# Substitutions in a minibinder against the sigma factor SigM

A tryptophan on one of the helices of SigM offers a binder a broad aromatic face and a ring NH that can donate a hydrogen bond. SigM, the target here, is an RNA polymerase sigma factor from Actinomycetes, and its designed partner is a 68-residue helical minibinder.

Target: MAMVSELDFTELYQAHYVDVLRFVRRRASPEDADDIVGETFLTAWRRRADLPPEPRPWLFRTARNIMLNTQRGSRRQQAISIRIAHEPAEPVADAMGPVETRVDLSAAWRELTPRDQETLALHIWEALSDRDAAAVLGCTRATYTMRLMRARRRLARLLGPGAVVSSAATPAPHPTSTLAPTGWEHS

Starting binder: MSRSRREEAARLKRQLKEIIEDLKRHGINPHFLRFVESVYRKRGPDFDIEKARLIVERYEYFKRKARR

This is the structural model for those sequences.
Amino acid sequence: MAMVSELDFTELYQAHYVDVLRFVRRRASPEDADDIVGETFLTAWRRRADLPPEPRPWLFRTARNIMLNTQRGSRRQQAISIRIAHEPAEPVADAMGPVETRVDLSAAWRELTPRDQETLALHIWEALSDRDAAAVLGCTRATYTMRLMRARRRLARLLGPGAVVSSAATPAPHPTSTLAPTGWEHS
Amino acid sequence: MSRSRREEAARLKRQLKEIIEDLKRHGINPHFLRFVESVYRKRGPDFDIEKARLIVERYEYFKRKARR
């Protein structure tokens, strides 16, 4: 079933470019991001006759696979770490006041495994359904749902009871507050 | 590398250079420009002929669409 014609590829690229760039920038260094995005859409071009009608999860999975192949030495990687932006543009942090809230979230996030970080990010920042997030990760929907529940519990424990739940208990919803964030932190 | 493969690589390098210059002249695709430059800079066995061919093919598709 060929769902995207050659005419439609230009529209697919324009419709999804920013989402893929954000997905990649959250996960890869600035130095690698353009190559990963470029290769993702080149792969989509090569396989354009076979693209699904809803290509967004497919594009994310493709970008993820490219990143996994690029990050490796001889060990097998199963998950990709997610960076939290240091910019104080987090709207919930402003609403709740003190800087301590942001420091606690950053520390708690760093204690999460890459699997937990990735599981949370697909829900919160990519805003995928459980079905689509599972497809991106290559696991069953039931597995993803269970991982998400556990990741939320771990994050809540790391933040402590009642301390910062309203402003920093979860990463912000899909961070679209800056459409072209080029201020990636150096590792 | 065979003579035919060297000739194809040289041709593709020239085509990538033209794409790079065209992108710089029109100025709107900095991320794609950097990707093409990354592929263009590879030397010898690190130069990915298949990737370069796909870049040229896709770019020519976009140019055909833009002429309408």
């Amino acid at each position: 079933m060929a769902m995207v014609s050659e005419l439609d590829f230009t529209e697919l690229y324009q419709a999804h470019y920013v989402d893929v760039l954000r997905f990649v920038r959250r996960r890869a260094s600035p130095e690698d991001a353009d190559d990963i995005v470029g290769e993702t859409f080149l792969t989509a071009w090569r396989r354009r006759a076979d693209l699904p009608p809803e290509p967004r999860p497919w594009l994310f999975r493709t970008a993820r696979n490219i990143m996994l192949n690029t990050q490796r030495g001889s060990r097998r990687q199963q998950a990709i770490s997610i960076r939290i932006a240091h910019e104080p543009a987090e709207p919930v942090a402003d609403a709740m006041g003190p800087v301590e809230t942001r420091v606690d979230l950053s520390a708690a996030w760093r204690e999460l495994t890459p699997r937990d970080q990735e599981t949370l990010a697909l829900h919160i920042w990519e805003a995928l359904s459980d079905r689509d997030a599972a497809a991106v990760l290559g696991c069953t929907r039931a597995t993803y749902t269970m991982r998400l529940m556990r990741a939320r519990r771990r994050l809540a424990r790391l933040l402590g009871p009642g301390a910062v739940v309203s402003s920093a208990a979860t990463p912000a919803p899909h961070p679209t507050s800056t459409l072209a964030p080029t201020g990636w932190e150096h590792s | 590398m065979s003579r035919s493969r060297r000739e194809e690589a040289a041709r593709l390098k020239r085509q990538l250079k033209e794409i790079i210059e065209d992108l710089k002249r029109h100025g709107i695709n900095p991320h794609f420009l950097r990707f093409v430059e990354s592929v263009y800079r590879k030397r010898g066995p690190d130069f990915d002929i298949e990737k370069a061919r796909l870049i040229v093919e896709r770019y020519e598709y976009f140019k055909r669409k833009a002429r309408r």

Structures and binding effects alike are computed, not measured, with a model scoring each interface.

The binder's helix 2 presents His31, Arg34, Phe35 and Ser38 to a stretch of the target that includes Asp34, Asp35 and Glu39. Its helix 3 runs across the target's Leu42, Trp45 and Phe9. Every substitution is made in the binder, and each mutant is compared with its parent, the best design so far.

## 1. R34L and F62W

With R34L and F62W together, predicted binding is weaker. Leucine at binder position 34 still lies against the target's Asp34 but cannot form arginine's salt bridge. The binder's Phe62 rests on target Phe9, Thr10 and Tyr13, whereas the larger tryptophan only grazes Thr10. Either loss could be responsible.

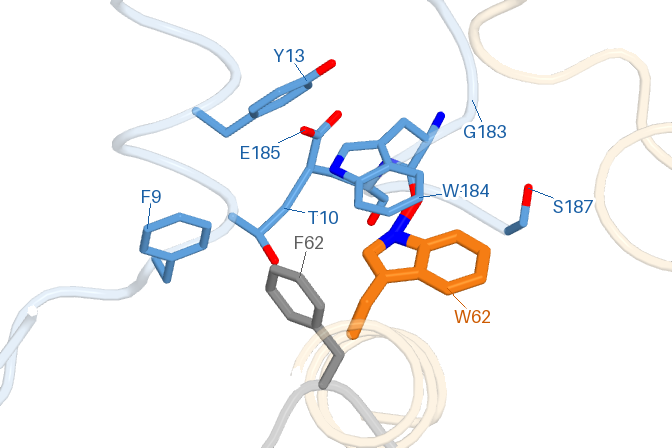
F62W near target Phe9, Thr10 and Tyr13, with the old side chain in gray, the new one in orange and target residues in blue. Dashes in these pictures mark polar contacts in a single prediction; a bond that most other predictions lack is treated as absent in the text.

## 2. Y61V

The Y61V mutant is far inferior by the score. Tyr61, on binder helix 3, lies against the target's Phe9 and Trp45. Valine keeps Trp45 and touches Glu6, but neither it nor the neighboring binder Phe62 now reaches Phe9. A short, branched side chain probably covers too little of this aromatic patch.

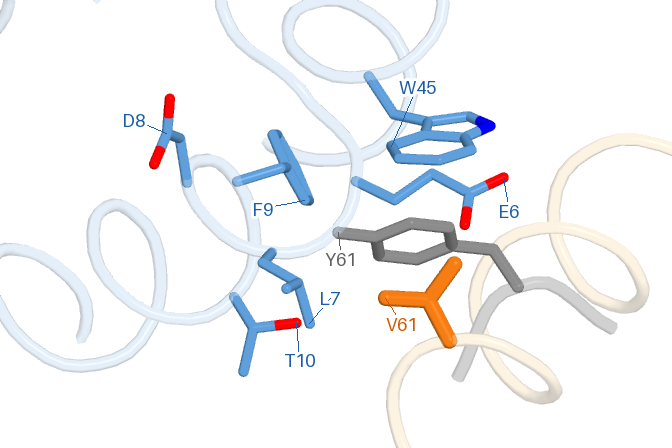
Y61V with target Glu6, Phe9 and Trp45.

## 3. K51Y and K65Q

Combining K51Y with K65Q is computed to be highly unfavorable, and the binder has no reliable placement. In the parent, Lys51 forms a salt bridge with target Glu39 and leans on Leu42, while Lys65 only brushes target Thr10. Losing the charge pair is the likelier cause, although this mutant does not separate the two substitutions.

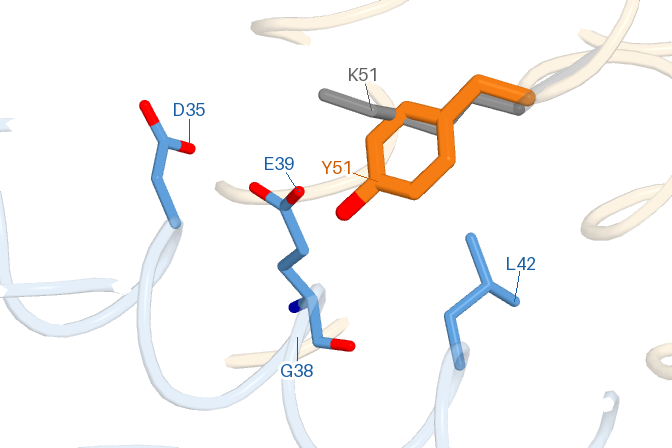
K51Y overlaid on the parent's pose, near target Glu39 and Leu42.

## 4. F35H

F35H weakens predicted binding. From binder helix 2, Phe35 lies over the target's Gly38 and touches Asp35, Glu39 and Leu42. Glycine has no side chain, so it leaves room for a flat ring to approach the helix. Histidine keeps all these contacts except Glu39, but its smaller, more polar ring probably fills the space less well.

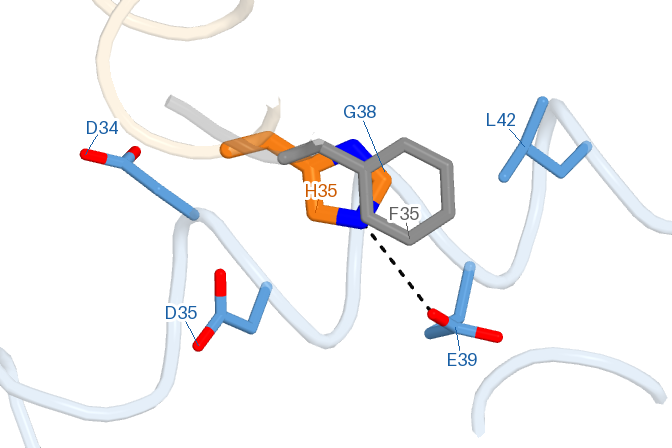
F35H with target Asp35, Gly38, Glu39 and Leu42.

## 5. E57L and K65I

The mutant carrying E57L and K65I is much inferior by the score. No dependable pose emerges, so only the parent's contacts can be read. The binder's Glu57 both touches target Trp45 and hydrogen-bonds to it, and leucine has no acceptor for that bond. This seems more consequential than replacing the peripheral binder Lys65, but the effects are not separated.

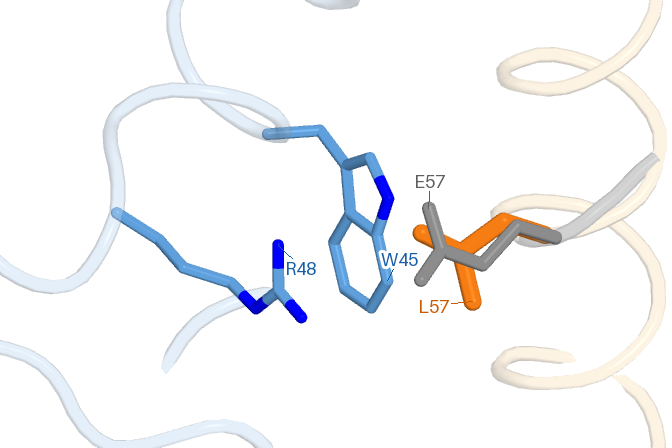
E57L overlaid on the parent's pose, beside target Trp45 and Arg48.

## 6. Y61F

Y61F leaves predicted binding essentially unchanged. The ring stays on target Trp45 but loses Phe9, while binder residues 32, 58 and 62 gain contacts with Trp184, near the target's C terminus. Set beside Y61V, this suggests that the ring matters more than its hydroxyl in this parent, though the new contacts may mask a loss. Tyrosine is retained.

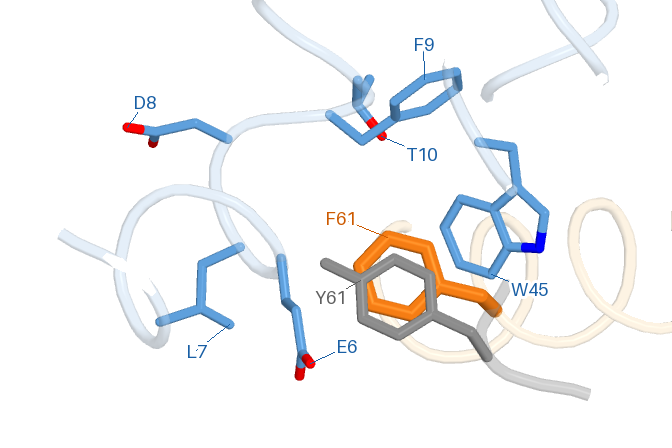
Y61F with target Phe9 and Trp45.

## 7. L54F

Predicted binding is much weaker with L54F. In the parent, Leu54 on helix 3 sits against the target's Leu42 and Arg46. Phenylalanine is also hydrophobic, but it is larger and more rigid and may suit this spot poorly. The mutant cannot be placed with confidence, so that explanation is tentative.

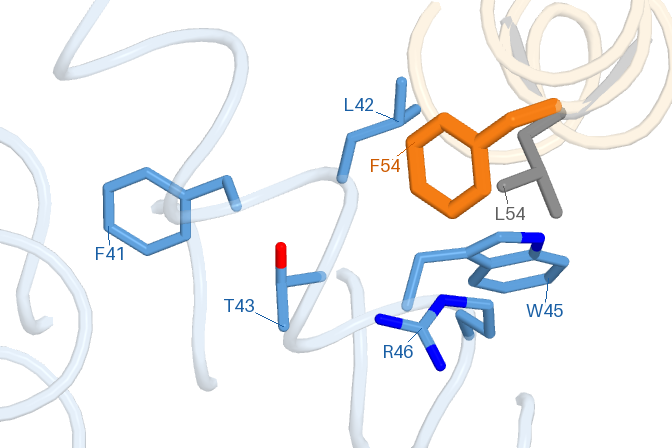
L54F overlaid on the parent's pose, near target Leu42, Trp45 and Arg46.

## 8. K51S

The single substitution K51S is computed to be unfavorable. Serine has neither the charge to pair with target Glu39 nor lysine's reach toward Leu42. The binder adopts a different pose, with Ser51 against target Arg152. Together with mutant 3, this suggests that the lysine helps fix the binder's position.

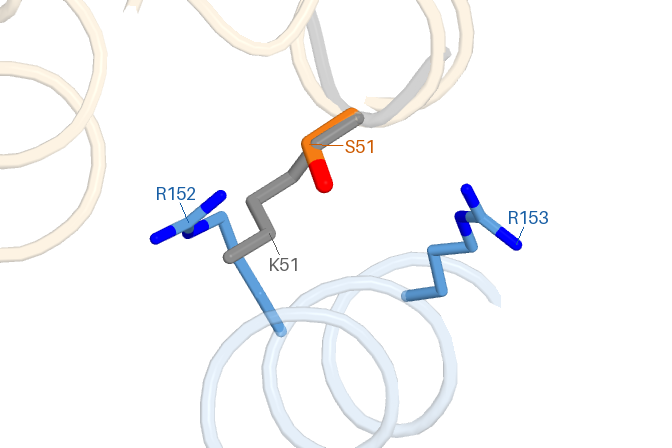
K51S near target Arg152 and Arg153, with the parent overlaid on the new pose.

## 9. I28L and Y59H

With I28L and Y59H, the design is superior by the score, and both substitutions are carried forward. Leu28, in a binder loop, touches target Trp184, where isoleucine had no stable contact. Binder position 59 makes no lasting contact as either tyrosine or histidine. Elsewhere, the binder's Glu57 gains a salt bridge with target Arg48, and its Phe62 loses target Thr10. These scattered changes do not show which substitution helps.

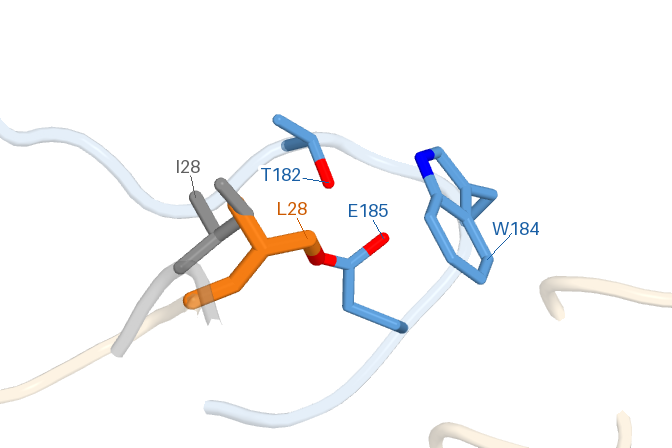
I28L near target Trp184, with the parent overlaid on the new pose.

## 10. R58H and Y61F

Introducing R58H and Y61F into the new parent greatly weakens predicted binding. The binder's His58 keeps arginine's contacts with target Phe9 and Trp45 and adds Leu42. In this parent, Tyr61 hydrogen-bonds to target Asp8 and the backbone of Phe9. Phenylalanine loses both bonds and the packing against Phe9, touching Glu6 and Trp45.

The pose shifts as well. Binder Asn29 and His31 gain target Tyr17 and Leu21, respectively, while binder Lys51 leaves target Leu42 and the Glu57 bridge to target Arg48 breaks. Y61F was neutral earlier, which casts suspicion on histidine, but the hydroxyl may matter more in this background.

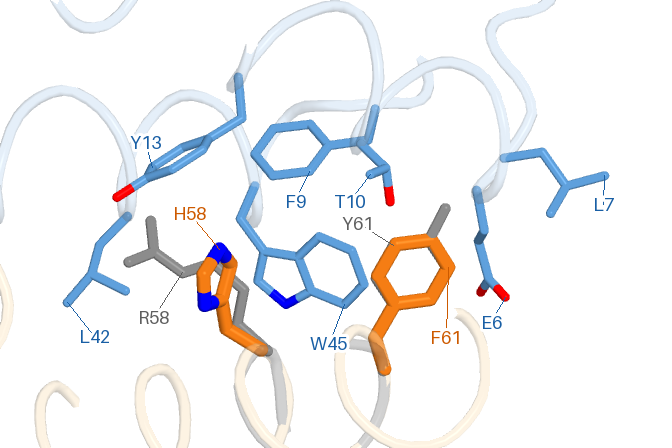
R58H and Y61F with target Phe9, Leu42 and Trp45.

## 11. R58M

R58M strengthens predicted binding, and this mutant becomes the parent. Like arginine, the binder's Met58 touches target Phe9 and Trp45, and it also reaches Leu42. Histidine reached the same residues, so contact alone may not be enough. A flexible, uncharged, nonpolar chain plausibly suits these hydrophobic neighbors better.

Binder Asn29, His31 and Lys51 also gain packing against target Tyr17, Leu21 and Glu39, respectively. The bridge from binder Glu57 to target Arg48 disappears, so it seems dispensable.

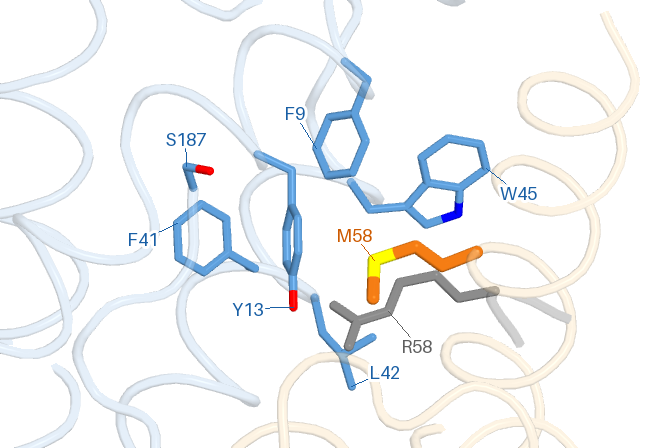
R58M among target Phe9, Leu42 and Trp45.

## 12. F32Q and F62M

The pair F32Q and F62M is computed to be neutral and is not adopted. The binder's Phe32 only skims target Tyr13 and Tyr17, and glutamine meets Trp184 instead. Binder Met62 keeps target Phe9 and Tyr13 while trading Thr10 for Trp184. Binder Leu54 gains target Trp45, but His31 and Tyr61 lose target Tyr17 and Phe9, respectively. The gains and losses may simply cancel.

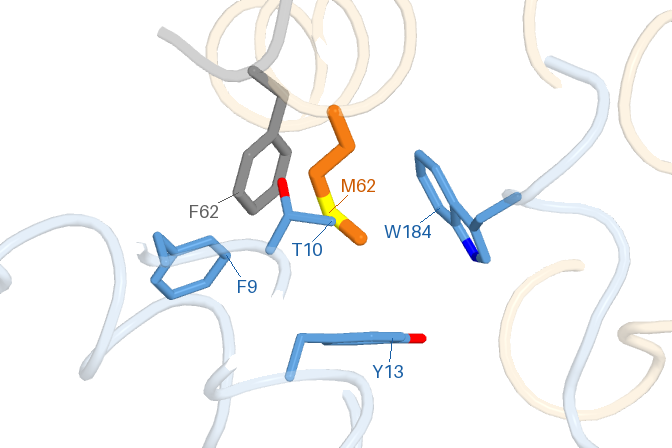
F62M with target Phe9, Thr10, Tyr13 and Trp184.

## 13. F35I

The substitution F35I is computed to be strongly unfavorable. Isoleucine touches only the target's Gly38, giving up Asp35, Glu39 and Leu42. The binder shifts, and although its Leu54 gains target Trp45, its Asn29, His31 and Met58 lose target Tyr17, Leu21 and Leu42, respectively. Hydrophobicity alone appears insufficient at position 35, since a branched chain lacks the ring's broad face.

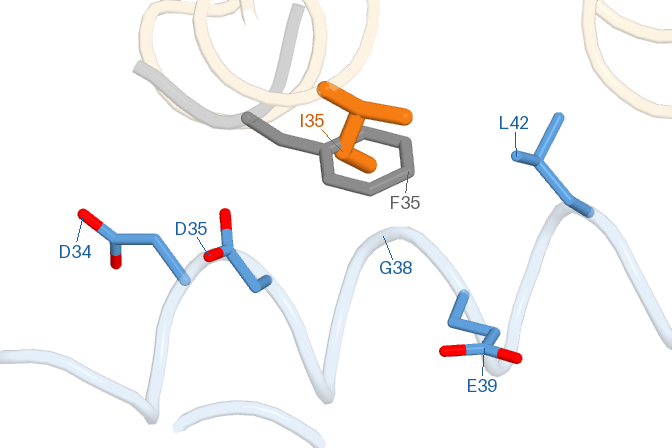
F35I with target Asp35, Gly38, Glu39 and Leu42.

## 14. F35H and F62N

When F35H is joined by F62N, predicted binding is far weaker, and no trustworthy pose remains. The binder loses one phenylalanine over target Gly38 and another against target Phe9, Thr10 and Tyr13. F35H alone was unfavorable in an earlier parent. Small, polar asparagine probably adds to the cost, though it is not tested alone.

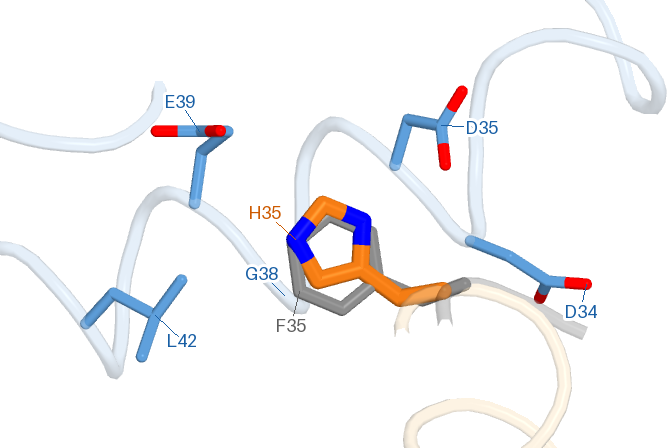
F35H near target Asp35, Gly38 and Leu42.

## 15. R43K

By the score, R43K is on a par with its parent. Binder position 43 lies in a loop, and neither side chain has a persistent contact with the target. The binder's Asn29 loses target Tyr17 with no evident penalty. Little change is expected from exchanging positive residues away from the interface, and arginine stays.

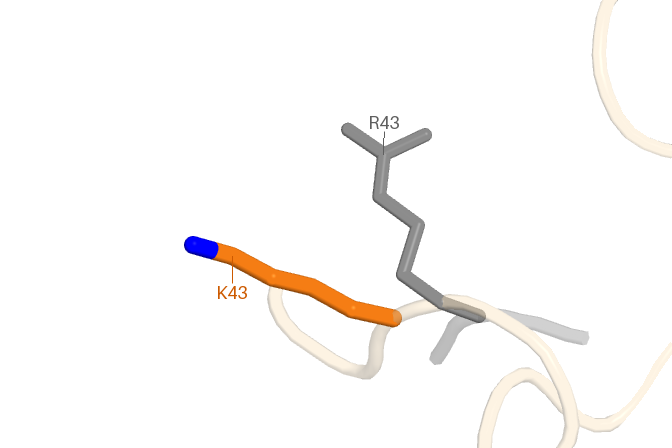
R43K, with no target residue close enough to be drawn.

## 16. R34K and L54F

Together, R34K and L54F are inferior by the score. The binder's Lys34 remains positive and touches target Asp34, yet the salt bridge is gone, perhaps because it depends on arginine's longer, forked end. Binder Phe54 keeps target Leu42 and Arg46 and adds Trp45, so extra contact does not guarantee improvement. L54F was unfavorable alone in mutant 7, and the lost bridge cannot be assigned the whole cost.

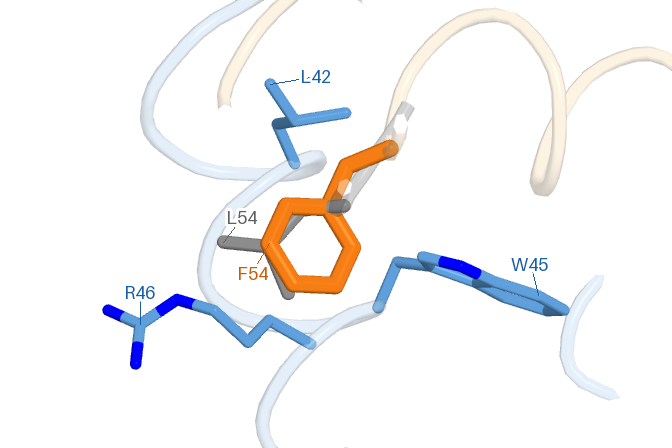
L54F with target Leu42, Trp45 and Arg46.

## 17. S38R

Predicted binding is about the same with S38R. On binder helix 2, serine's hydrogen bond to target Asp35 gives way to a salt bridge with the same residue. The added attraction may be offset by the cost of ordering and desolvating a long, charged side chain. The parent keeps serine.

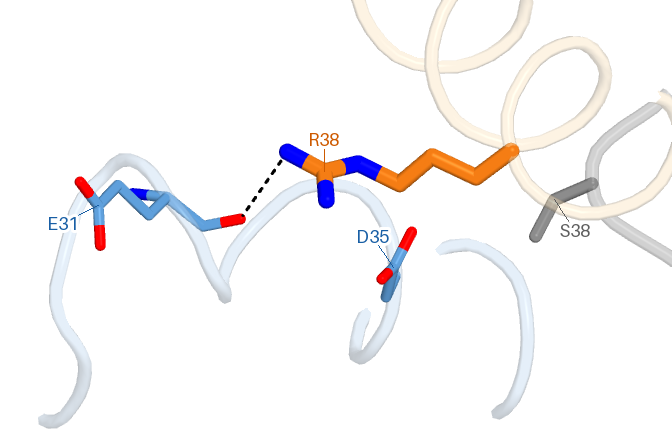
S38R with target Glu31 and Asp35.

## 18. P45D

P45D makes no appreciable difference to the score. Neither proline nor aspartate at this binder loop position engages the target consistently, which fits the neutral result. The substitution is not carried forward.

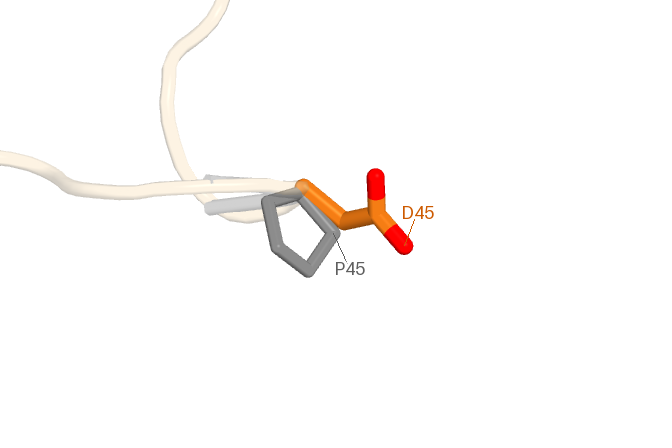
P45D with the parent overlaid on the new pose and no target residue close enough to be drawn.

## What the target asks of a binder

The best design is mutant 11, which carries I28L, Y59H and R58M. It is superior to the starting binder by the score, and its interface is predicted with confidence.

Final binder: MSRSRREEAARLKRQLKEIIEDLKRHGLNPHFLRFVESVYRKRGPDFDIEKARLIVEMHEYFKRKARR

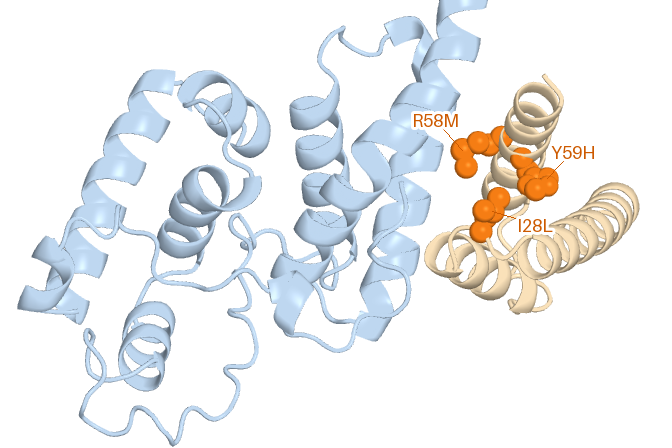
The final complex, with the target in pale blue, the binder in pale orange and the side chains changed by I28L, R58M and Y59H as orange spheres.

The predictions favor close nonpolar packing across the target's Phe9, Leu42 and Trp45. On the binder, that means methionine at 58, leucine at 54, an aromatic ring at 61 and phenylalanine at 62, where methionine is tolerated alongside F32Q. Binder position 35 is best served by phenylalanine lying over target Gly38.

Around this core, the predictions favor retaining the polar partners: binder Lys51 for target Glu39, binder Arg34 for target Asp34, and binder Glu57 for target Trp45. Only Lys51 is tested alone, so the other two are less certain. Binder position 38 can meet target Asp35 with serine or arginine. The binder's His31 and Ile55 also sit in the interface but are never varied. Leu28 and His59 are favored as a pair, although neither has a steady contact in the final complex.

The computed results argue against replacing the rings at binder positions 35 and 61 with branched aliphatic chains, placing histidine at 35, enlarging Leu54 to phenylalanine, or giving up the lysine at 51.